The surface of 5-hydroxyisourate hydrolase covered by the binder is a patch of β-strands and adjoining loops, largely nonpolar and interspersed with polar and charged side chains. The binder was a 67-residue helical minibinder, and the target sequence may represent a single domain of the enzyme.

Target sequence: RSSLLPGREGAARGGTSSARAGGAHAGLSAWIQVASSSEGHHTYLSVHALNVLTGLPATGLAVHLSQLRDPNQAWMELMTSATSTDGRMDKSQLASLQLESGTYKLRFATGEYWQQQGLSSFYPYVEVVFTITKAERKVHVPLLLSPYSYVTYRGS

Starting binder sequence: NRLYEELMRLIEQAEKLAESIEDDEDRDMARMLIEIVKDMAERGGPNEEGIRVLIRILRNILRFFEQ

Folding the sequences together gives this model.
């Protein structure tokens, strides 16, 4: 289950690259990022889809990411994309969402994916609902997909 | 059975490759794919055609992760 350790904040006090922020005038943008120190609670999400029939990436698979809104139990869509040639959702786009703890859903348009390849799928789509806790700085969600089965798990 | 022996050999080869993958996400995914193939090989005792399909999947896995 998703149970990884809490965020180790960046070394804002330290003297490294971003840690030289105290001495360097990195511009307003860098200061704004530091002023959003609650960002130390956000999580990097990565998503990777593989076509099990071929053993190759699932390219062009449409994916929707949504967050569950309290208390209405309604889903709010955060991002719509398609997997790249390496089967991944763009990490920079995902990072820009600054995901915090909460309940999320990935919806993969698997029926369309297989239909475009001349195959029918038992699943018109696949949804994966998962949680991100404050302890987790990184969450990886792989999808191993065939027309009649799928496997997902919390990756490393 | 020659096909089954080839399948088991490819599984072993794929397991060794997976452990050499530097990227954590790729390594974990390769490991999981290999476990799925092993489960398919064990479950339902595939006929020759089923074994050939599993061999093809493993060969594609090896090619993809060797890049």
């Amino acid at each position: 289950r998703s149970s990884l350790l809490p965020g180790r904040e960046g070394a804002a006090r330290g003297g490294t690259s971003s840690a030289r922020a105290g001495g360097a005038h990195a511009g307003l943008s860098a200061w704004i990022q530091v002023a959003s120190s609650s960002e130390g609670h956000h999580t990097y999400l990565s998503v990777h889809a593989l076509n099990v029939l071929t053993g190759l990436p699932a390219t062009g698979l449409a994916v929707h990411l949504s967050q569950l809104r309290d208390p209405n139990q309604a889903w709010m869509e955060l991002m719509t994309s398609a997997t790249s040639t390496d089967g991944r959702m763009d990490k920079s786009q995902l990072a820009s969402l600054q995901l915090e703890s909460g309940t999320y859903k990935l919806r993969f348009a698997t029926g369309e994916y297989w239909q475009q390849q001349g195959l029918s799928s038992f699943y018109p789509y696949v949804e994966v609902v998962f949680t991100i806790t404050k302890a987790e700085r990184k969450v990886h969600v792989p999808l191993l997909l065939s027309p009649y089965s799928y496997v997902t798990y919390r990756g490393s | 059975n020659r096909l089954y022996e080839e399948l088991m050999r490819l599984i072993e080869q794929a397991e060794k490759l997976a452990e050499s993958i530097e990227d954590d996400e790729d390594r974990d995914m390769a490991r999981m794919l290999i476990e799925i193939v092993k489960d398919m090989a064990e479950r339902g005792g595939p006929n020759e055609e089923g074994i050939r399909v599993l061999i093809r999947i493993l060969r594609n896995i090896l090619r993809f992760f060797e890049q």

All structures and outcomes described here were predicted by computation, and none was measured in an experiment. Each mutant was made from the working design, the best one up to that point, and compared with it. Mutations always refer to the binder. The starting design could not be placed on the target with confidence.

## Mutant 1: I36L

I36L, in helix 2, made no appreciable difference to predicted binding and was not kept. Isoleucine and leucine are equally large and differ only in branching. Neither gave a reliable pose, so the comparison said little about what this position needed.

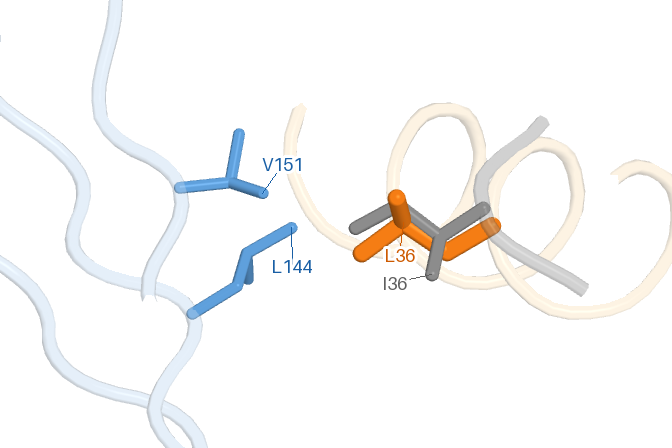
I36L near target Leu144 and Val151, with the old side chain in gray, the new one in orange and target residues in blue. Throughout, dashed lines are the polar contacts of just the one model drawn; the text counts only contacts that most of the models share.

## Mutant 2: I57M/F64L

The helix 3 double mutation I57M/F64L was computed to be neutral and was set aside. Both positions stayed hydrophobic, with a more flexible chain at 57 and no aromatic ring at 64. The binder's placement remained uncertain, leaving no contacts to interpret.

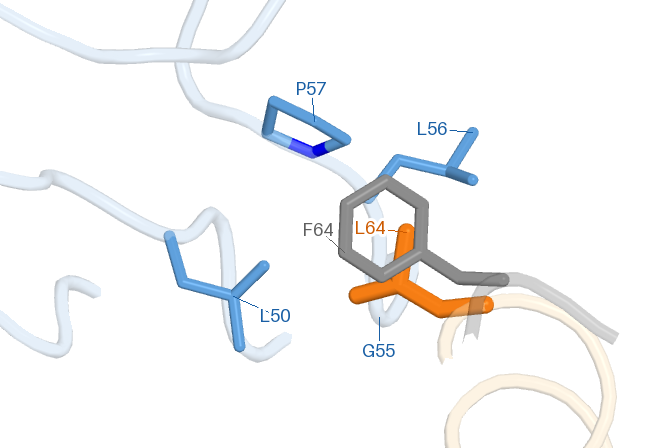
F64L with target Leu50, Gly55, Leu56 and Pro57.

## Mutant 3: D28Y

With D28Y, the design was expected to be a weaker binder, and Asp28 stayed. A small acidic side chain in helix 2 had become a bulky aromatic one, but without a dependable pose for either version the cause could not be traced.

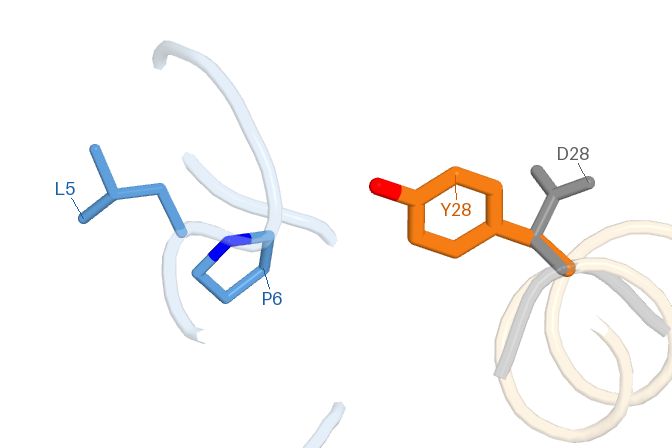
D28Y with target Leu5 and Pro6, the old binder superimposed on the new pose.

## Mutant 4: I57A

I57A was computed to be favorable and became the working design. The binder now adopted a confident pose, in which Ala57 of helix 3 lightly brushed target Val52, Leu53, Thr54 and Gly55. A methyl group probably let the helix approach this stretch more closely than the branched isoleucine had allowed.

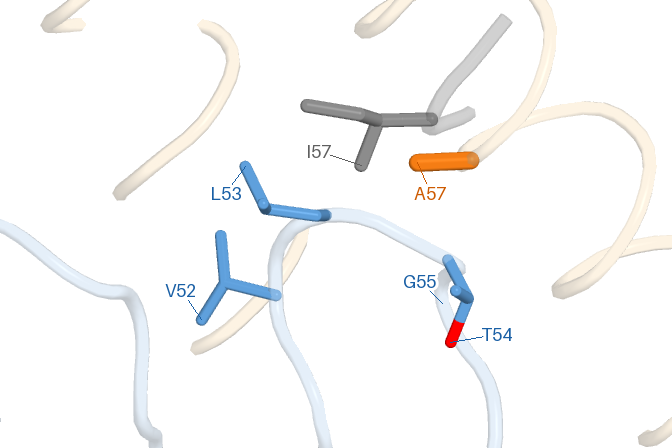
I57A with target Val52, Leu53, Thr54 and Gly55.

## Mutant 5: D28Y/M32D

D28Y/M32D was computed to be strongly unfavorable and was discarded. In helix 2, Asp28 had packed against and hydrogen-bonded to target Tyr153, while Met32 had lain on target Leu144, Val151 and Tyr153. The mutant had no reliable pose. Losing the hydrogen bond or placing a short carboxylate on nonpolar groups could each have been costly, and their shares could not be separated.

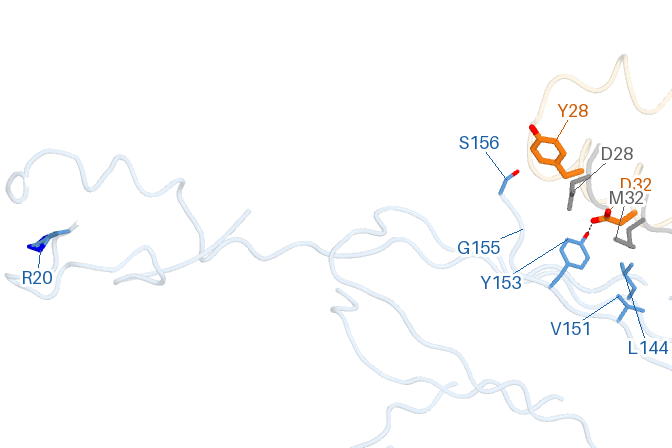
D28Y/M32D with target residues including Leu144, Val151, Tyr153 and Ser156.

## Mutant 6: R31L

Predicted binding was essentially unchanged by R31L, which was not retained. Neither arginine nor leucine at this helix 2 position made a persistent contact with the target, which may explain why removing a positive charge mattered so little.

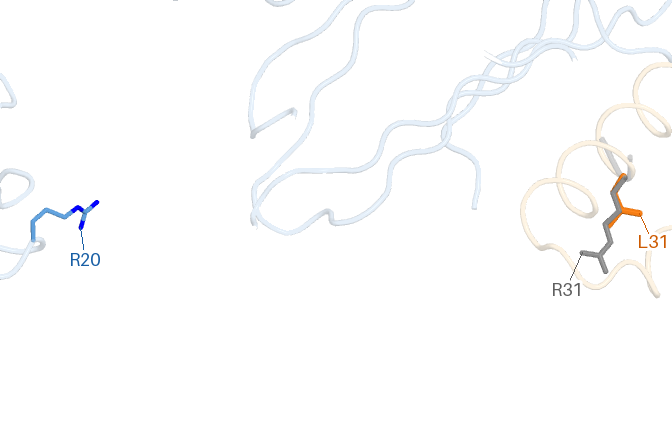
R31L with target Arg20.

## Mutant 7: M29Y

The M29Y mutant was expected to be a far weaker binder and was dropped. Met29 of helix 2 had nestled against target His48, Leu50 and Pro142, whereas tyrosine left the binder without a credible placement. Flexible methionine can mold itself to such a surface, and a rigid, wider ring probably could not.

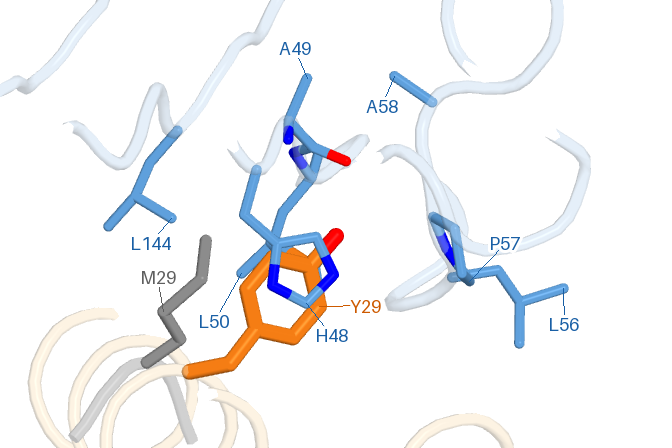
M29Y with target residues including His48, Leu50, Pro57 and Leu144.

## Mutant 8: D24T

D24T was computed to be about neutral, so Asp24 remained in helix 2. The aspartate had only grazed target Ser156, and threonine packed against it. Binder Asp28 gained hydrogen bonds to Ser156 and exchanged its earlier contacts with target Tyr153 for a hydrogen bond from its own backbone, while binder Phe64 lost target Leu56. The gains and losses apparently balanced.

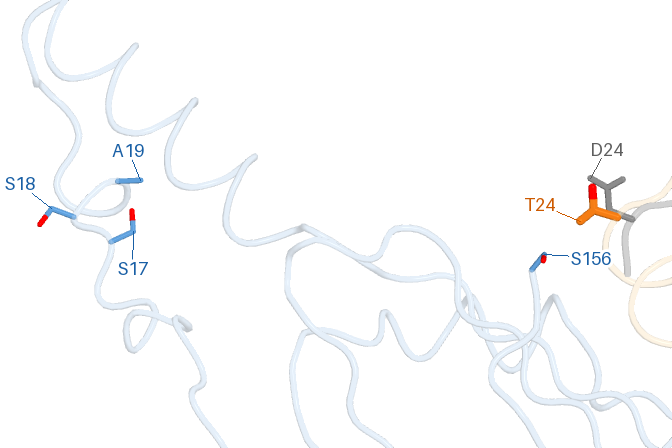
D24T with target Ser17, Ser18, Ala19 and Ser156.

## Mutant 9: F64Y

F64Y gave what was expected to be a stronger binder and was carried forward. Phe64 of helix 3 had rested on target Leu56 and Pro57. Tyrosine kept the Pro57 contact and added a hydrogen bond to target Asp86, suggesting that this site suited a ring with a polar tip.

Elsewhere, binder Ile36 gained packing on target Val52, and binder Asp28 switched its hydrogen bond from target Tyr153 to Ser156. Binder Glu25 lost its links to target Ser46 and Lys91.

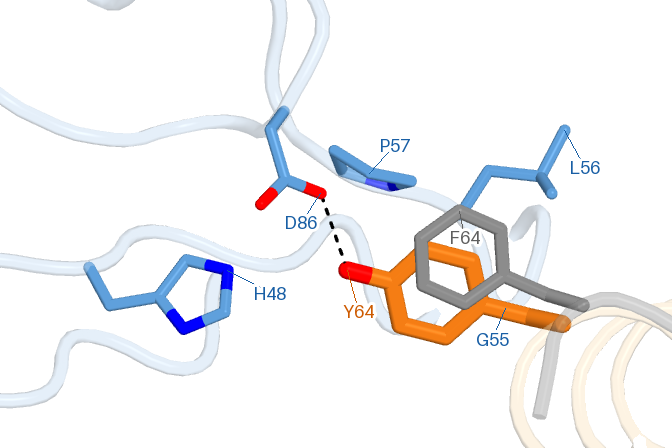
F64Y with target His48, Leu56, Pro57 and Asp86.

## Mutant 10: E25D

The mutation E25D was computed to be highly favorable and entered the working design. Glu25 of helix 2 had formed salt bridges with target Arg88 and Lys138 and packed on target His140. Aspartate gave up Arg88, kept the other contacts and hydrogen-bonded to the backbone of target Ser156. Being one methylene shorter, it may have held the charge in a better position with less flexibility to lose on binding.

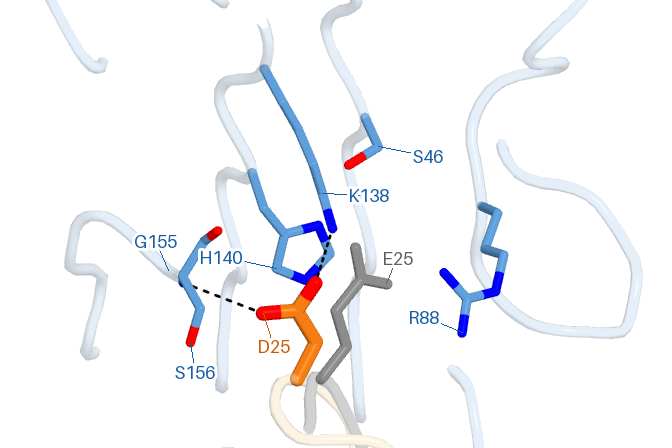
E25D with target Arg88, Lys138, His140 and Ser156.

## Mutant 11: D25Q

D25Q was computed to be unfavorable, and the aspartate was retained. Glutamine preserved the contact with target His140 and the hydrogen bond to the Ser156 backbone, but its neutral amide could not form the salt bridge with target Lys138. Binder Asp26 also lost its salt bridge to target Arg88, although binder Met29 gained target Leu144. Together with E25D, this suggested that both negative charge and short length helped at position 25.

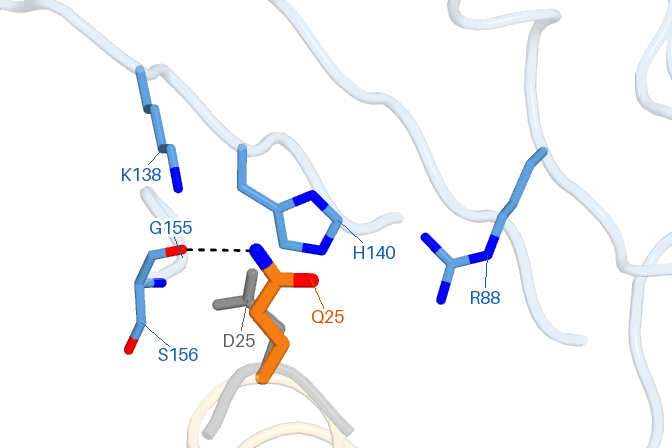
D25Q with target Arg88, Lys138, His140 and Ser156.

## Mutant 12: I36Y

A much weaker binder was expected from I36Y, which was rejected. Ile36 had sat against target Val52, Leu144 and Val151, and tyrosine kept only Val52. The pose shifted: binder Asp23 and Asp25 formed salt bridges with target Arg88, but Asp25 lost its hydrogen bond to target Ser156, and binder Met32 and Asn60 lost packing. The ring was probably too large for this hydrophobic site, and the new polar contacts did not compensate.

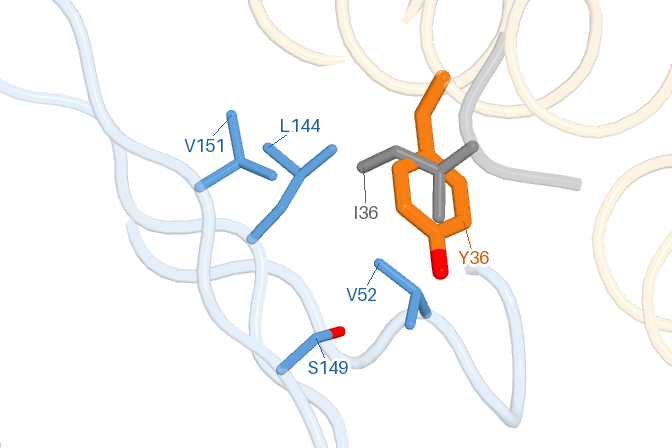
I36Y with target Val52, Leu144, Ser149 and Val151.

## Mutant 13: L33K/A57G

L33K/A57G was computed to be very unfavorable and went no further. Leu33 of helix 2 had contacted target Leu50, Val52 and Leu144, and Ala57 had rested on target Thr54. The mutant could no longer be positioned reliably. Lysine brought a charge to a hydrophobic patch, while glycine removed a methyl group and tends to destabilize helices; either or both could have been responsible.

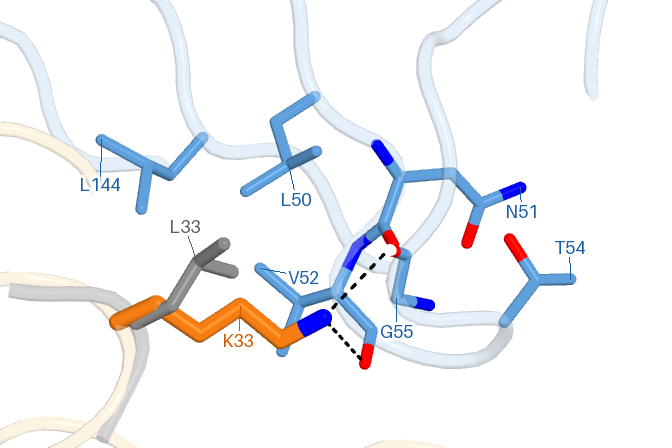
L33K with target residues including Leu50, Val52 and Leu144.

## Mutant 14: I36G

For I36G, the computed effect was strongly unfavorable, and Ile36 stayed. Glycine made only marginal contact with target Val52 and none with Leu144 or Val151. New packing of binder Asp25 on target Ser156 and of binder Val53 on target Leu53 did not make up for this. With tyrosine also disfavored, the site appeared to need a medium-sized aliphatic side chain. Leucine had been tried only before there was a reliable pose.

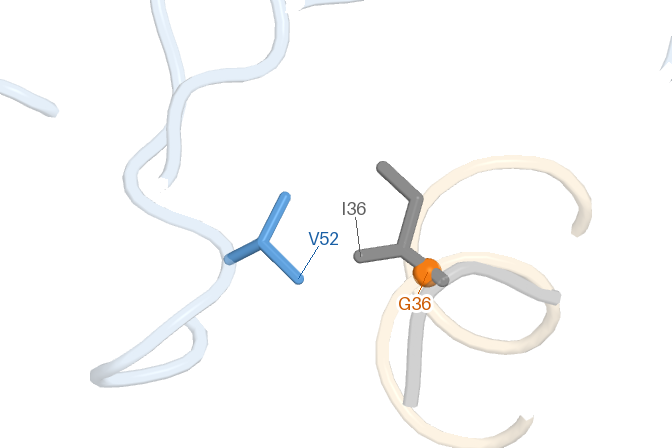
I36G with target Val52, the old binder superimposed on the new pose.

## Mutant 15: A57M

The A57M mutant was expected to bind far more weakly and was not adopted. Alanine had packed on target Thr54, whereas methionine reached target Val52 and Leu53, and binder Ile61 lost its packing on target Gly55. The longer side chain probably held helix 3 away from the target, consistent with the earlier benefit of trimming isoleucine here.

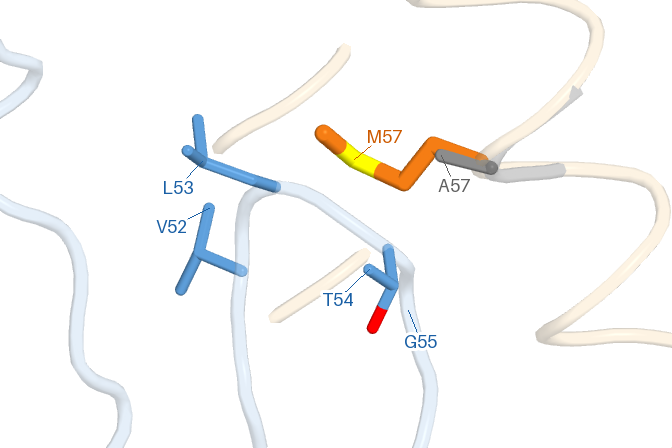
A57M with target Val52, Leu53, Thr54 and Gly55, the old binder superimposed on the new pose.

## Mutant 16: Y64H

Y64H was computed to be markedly unfavorable, leaving Tyr64 in place. Both rings packed on target Pro57, so the contacts did not explain the difference. Histidine is smaller and more polar, and may have covered the surface less well or fallen short of target Asp86, which tyrosine had reached in the F64Y model.

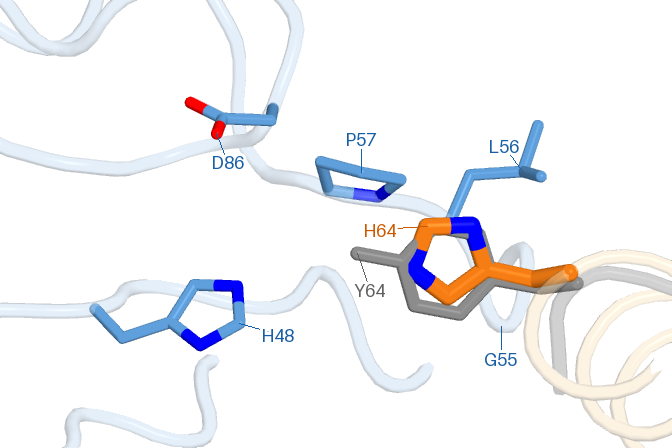
Y64H with target His48, Leu56, Pro57 and Asp86.

## Mutant 17: A30L

With A30L, the design was expected to be a stronger binder, and the mutation was kept. Neither residue at this helix 2 position touched the target consistently. Binder Met29 gained packing on target Leu144, while binder Asp26 lost its salt bridge to target Arg88 and binder Leu33 lost target Val52. These changes offered no clear explanation, and the leucine may have acted indirectly through the binder's own packing.

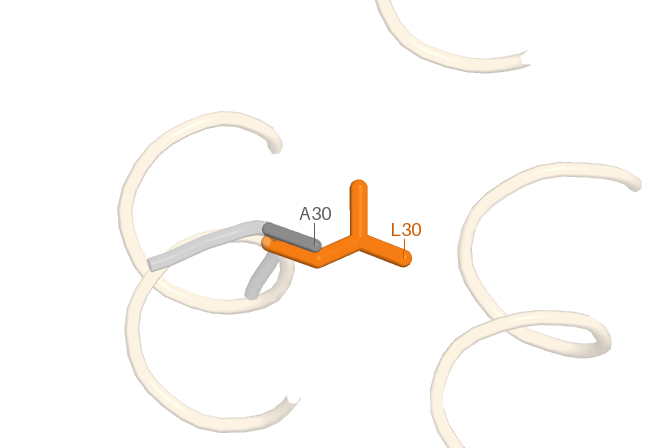
A30L, with no target residue close enough to be drawn.

## Mutant 18: M32E/L33A

M32E/L33A was computed to be favorable and became the working design. Glu32 kept methionine's packing on target Leu144 and Tyr153 but lost Val151. Leu33 had packed on target Leu50 and Leu144, whereas Ala33 only skimmed these residues and Val52. Glutamate's methylenes may have supplied nonpolar contact that the shorter aspartate in D28Y/M32D could not, and alanine may have eased crowding. Neither mutation was tested alone, so neither could be credited.

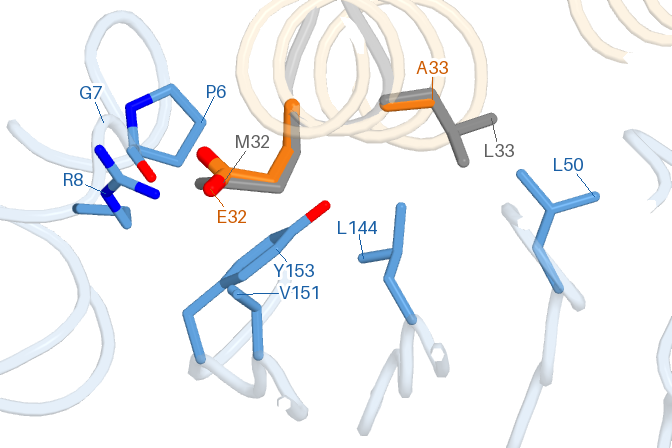
M32E/L33A with target residues including Leu50, Leu144, Val151 and Tyr153, the old binder superimposed on the new pose.

## The resulting design

The best design overall carried E25D/A30L/M32E/L33A/I57A/F64Y. It had a confidently modelled interface and was expected to be a far stronger binder than the starting design.

Final binder sequence: NRLYEELMRLIEQAEKLAESIEDDDDRDMLREAIEIVKDMAERGGPNEEGIRVLIRALRNILRYFEQ

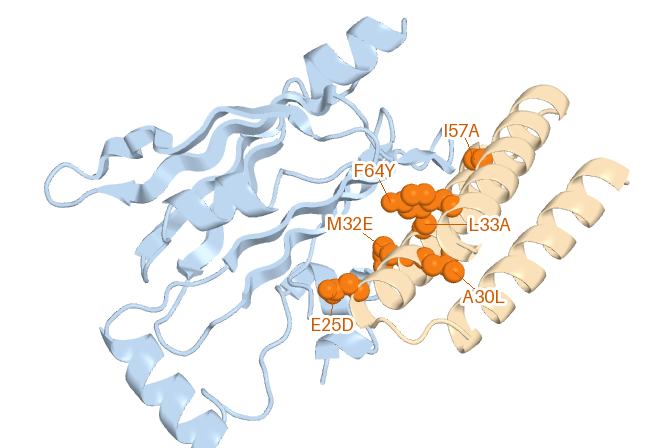
The final complex, with the target in pale blue, the binder in pale orange and side chains that differ from the start as orange spheres.

## What the predictions favored

On helix 2, the predictions favored flexible Met29 against target His48, Leu50, Pro142 and Leu144, and medium-sized, aliphatic Ile36 against target Val52, Leu144 and Val151. Binder Asp28 and Glu32 both lay on target Tyr153, though Glu32 was supported only together with Ala33. Position 25 was best served by a short acid, which in the final model packed on target His140 and hydrogen-bonded to the Ser156 backbone; its earlier salt bridge to target Lys138 was no longer evident. Away from the interface, leucine was preferred to alanine at position 30.

On helix 3, they favored small Ala57 against target Thr54, with binder Asn60 and Ile61 hydrogen-bonded to the backbone of target Thr54 and Gly55, respectively. Position 64 called for a large ring with a polar tip: Tyr64 packed on target His48, Leu50 and Pro57 and hydrogen-bonded to His48 and the Asp86 backbone.

The predictions argued against tyrosine at binder positions 28, 29 and 36, glycine at 36, glutamine at 25, bulky side chains at 57 and histidine at 64. Aspartate at 32, lysine at 33 and glycine at 57 were also suspect, but were seen only in double mutants.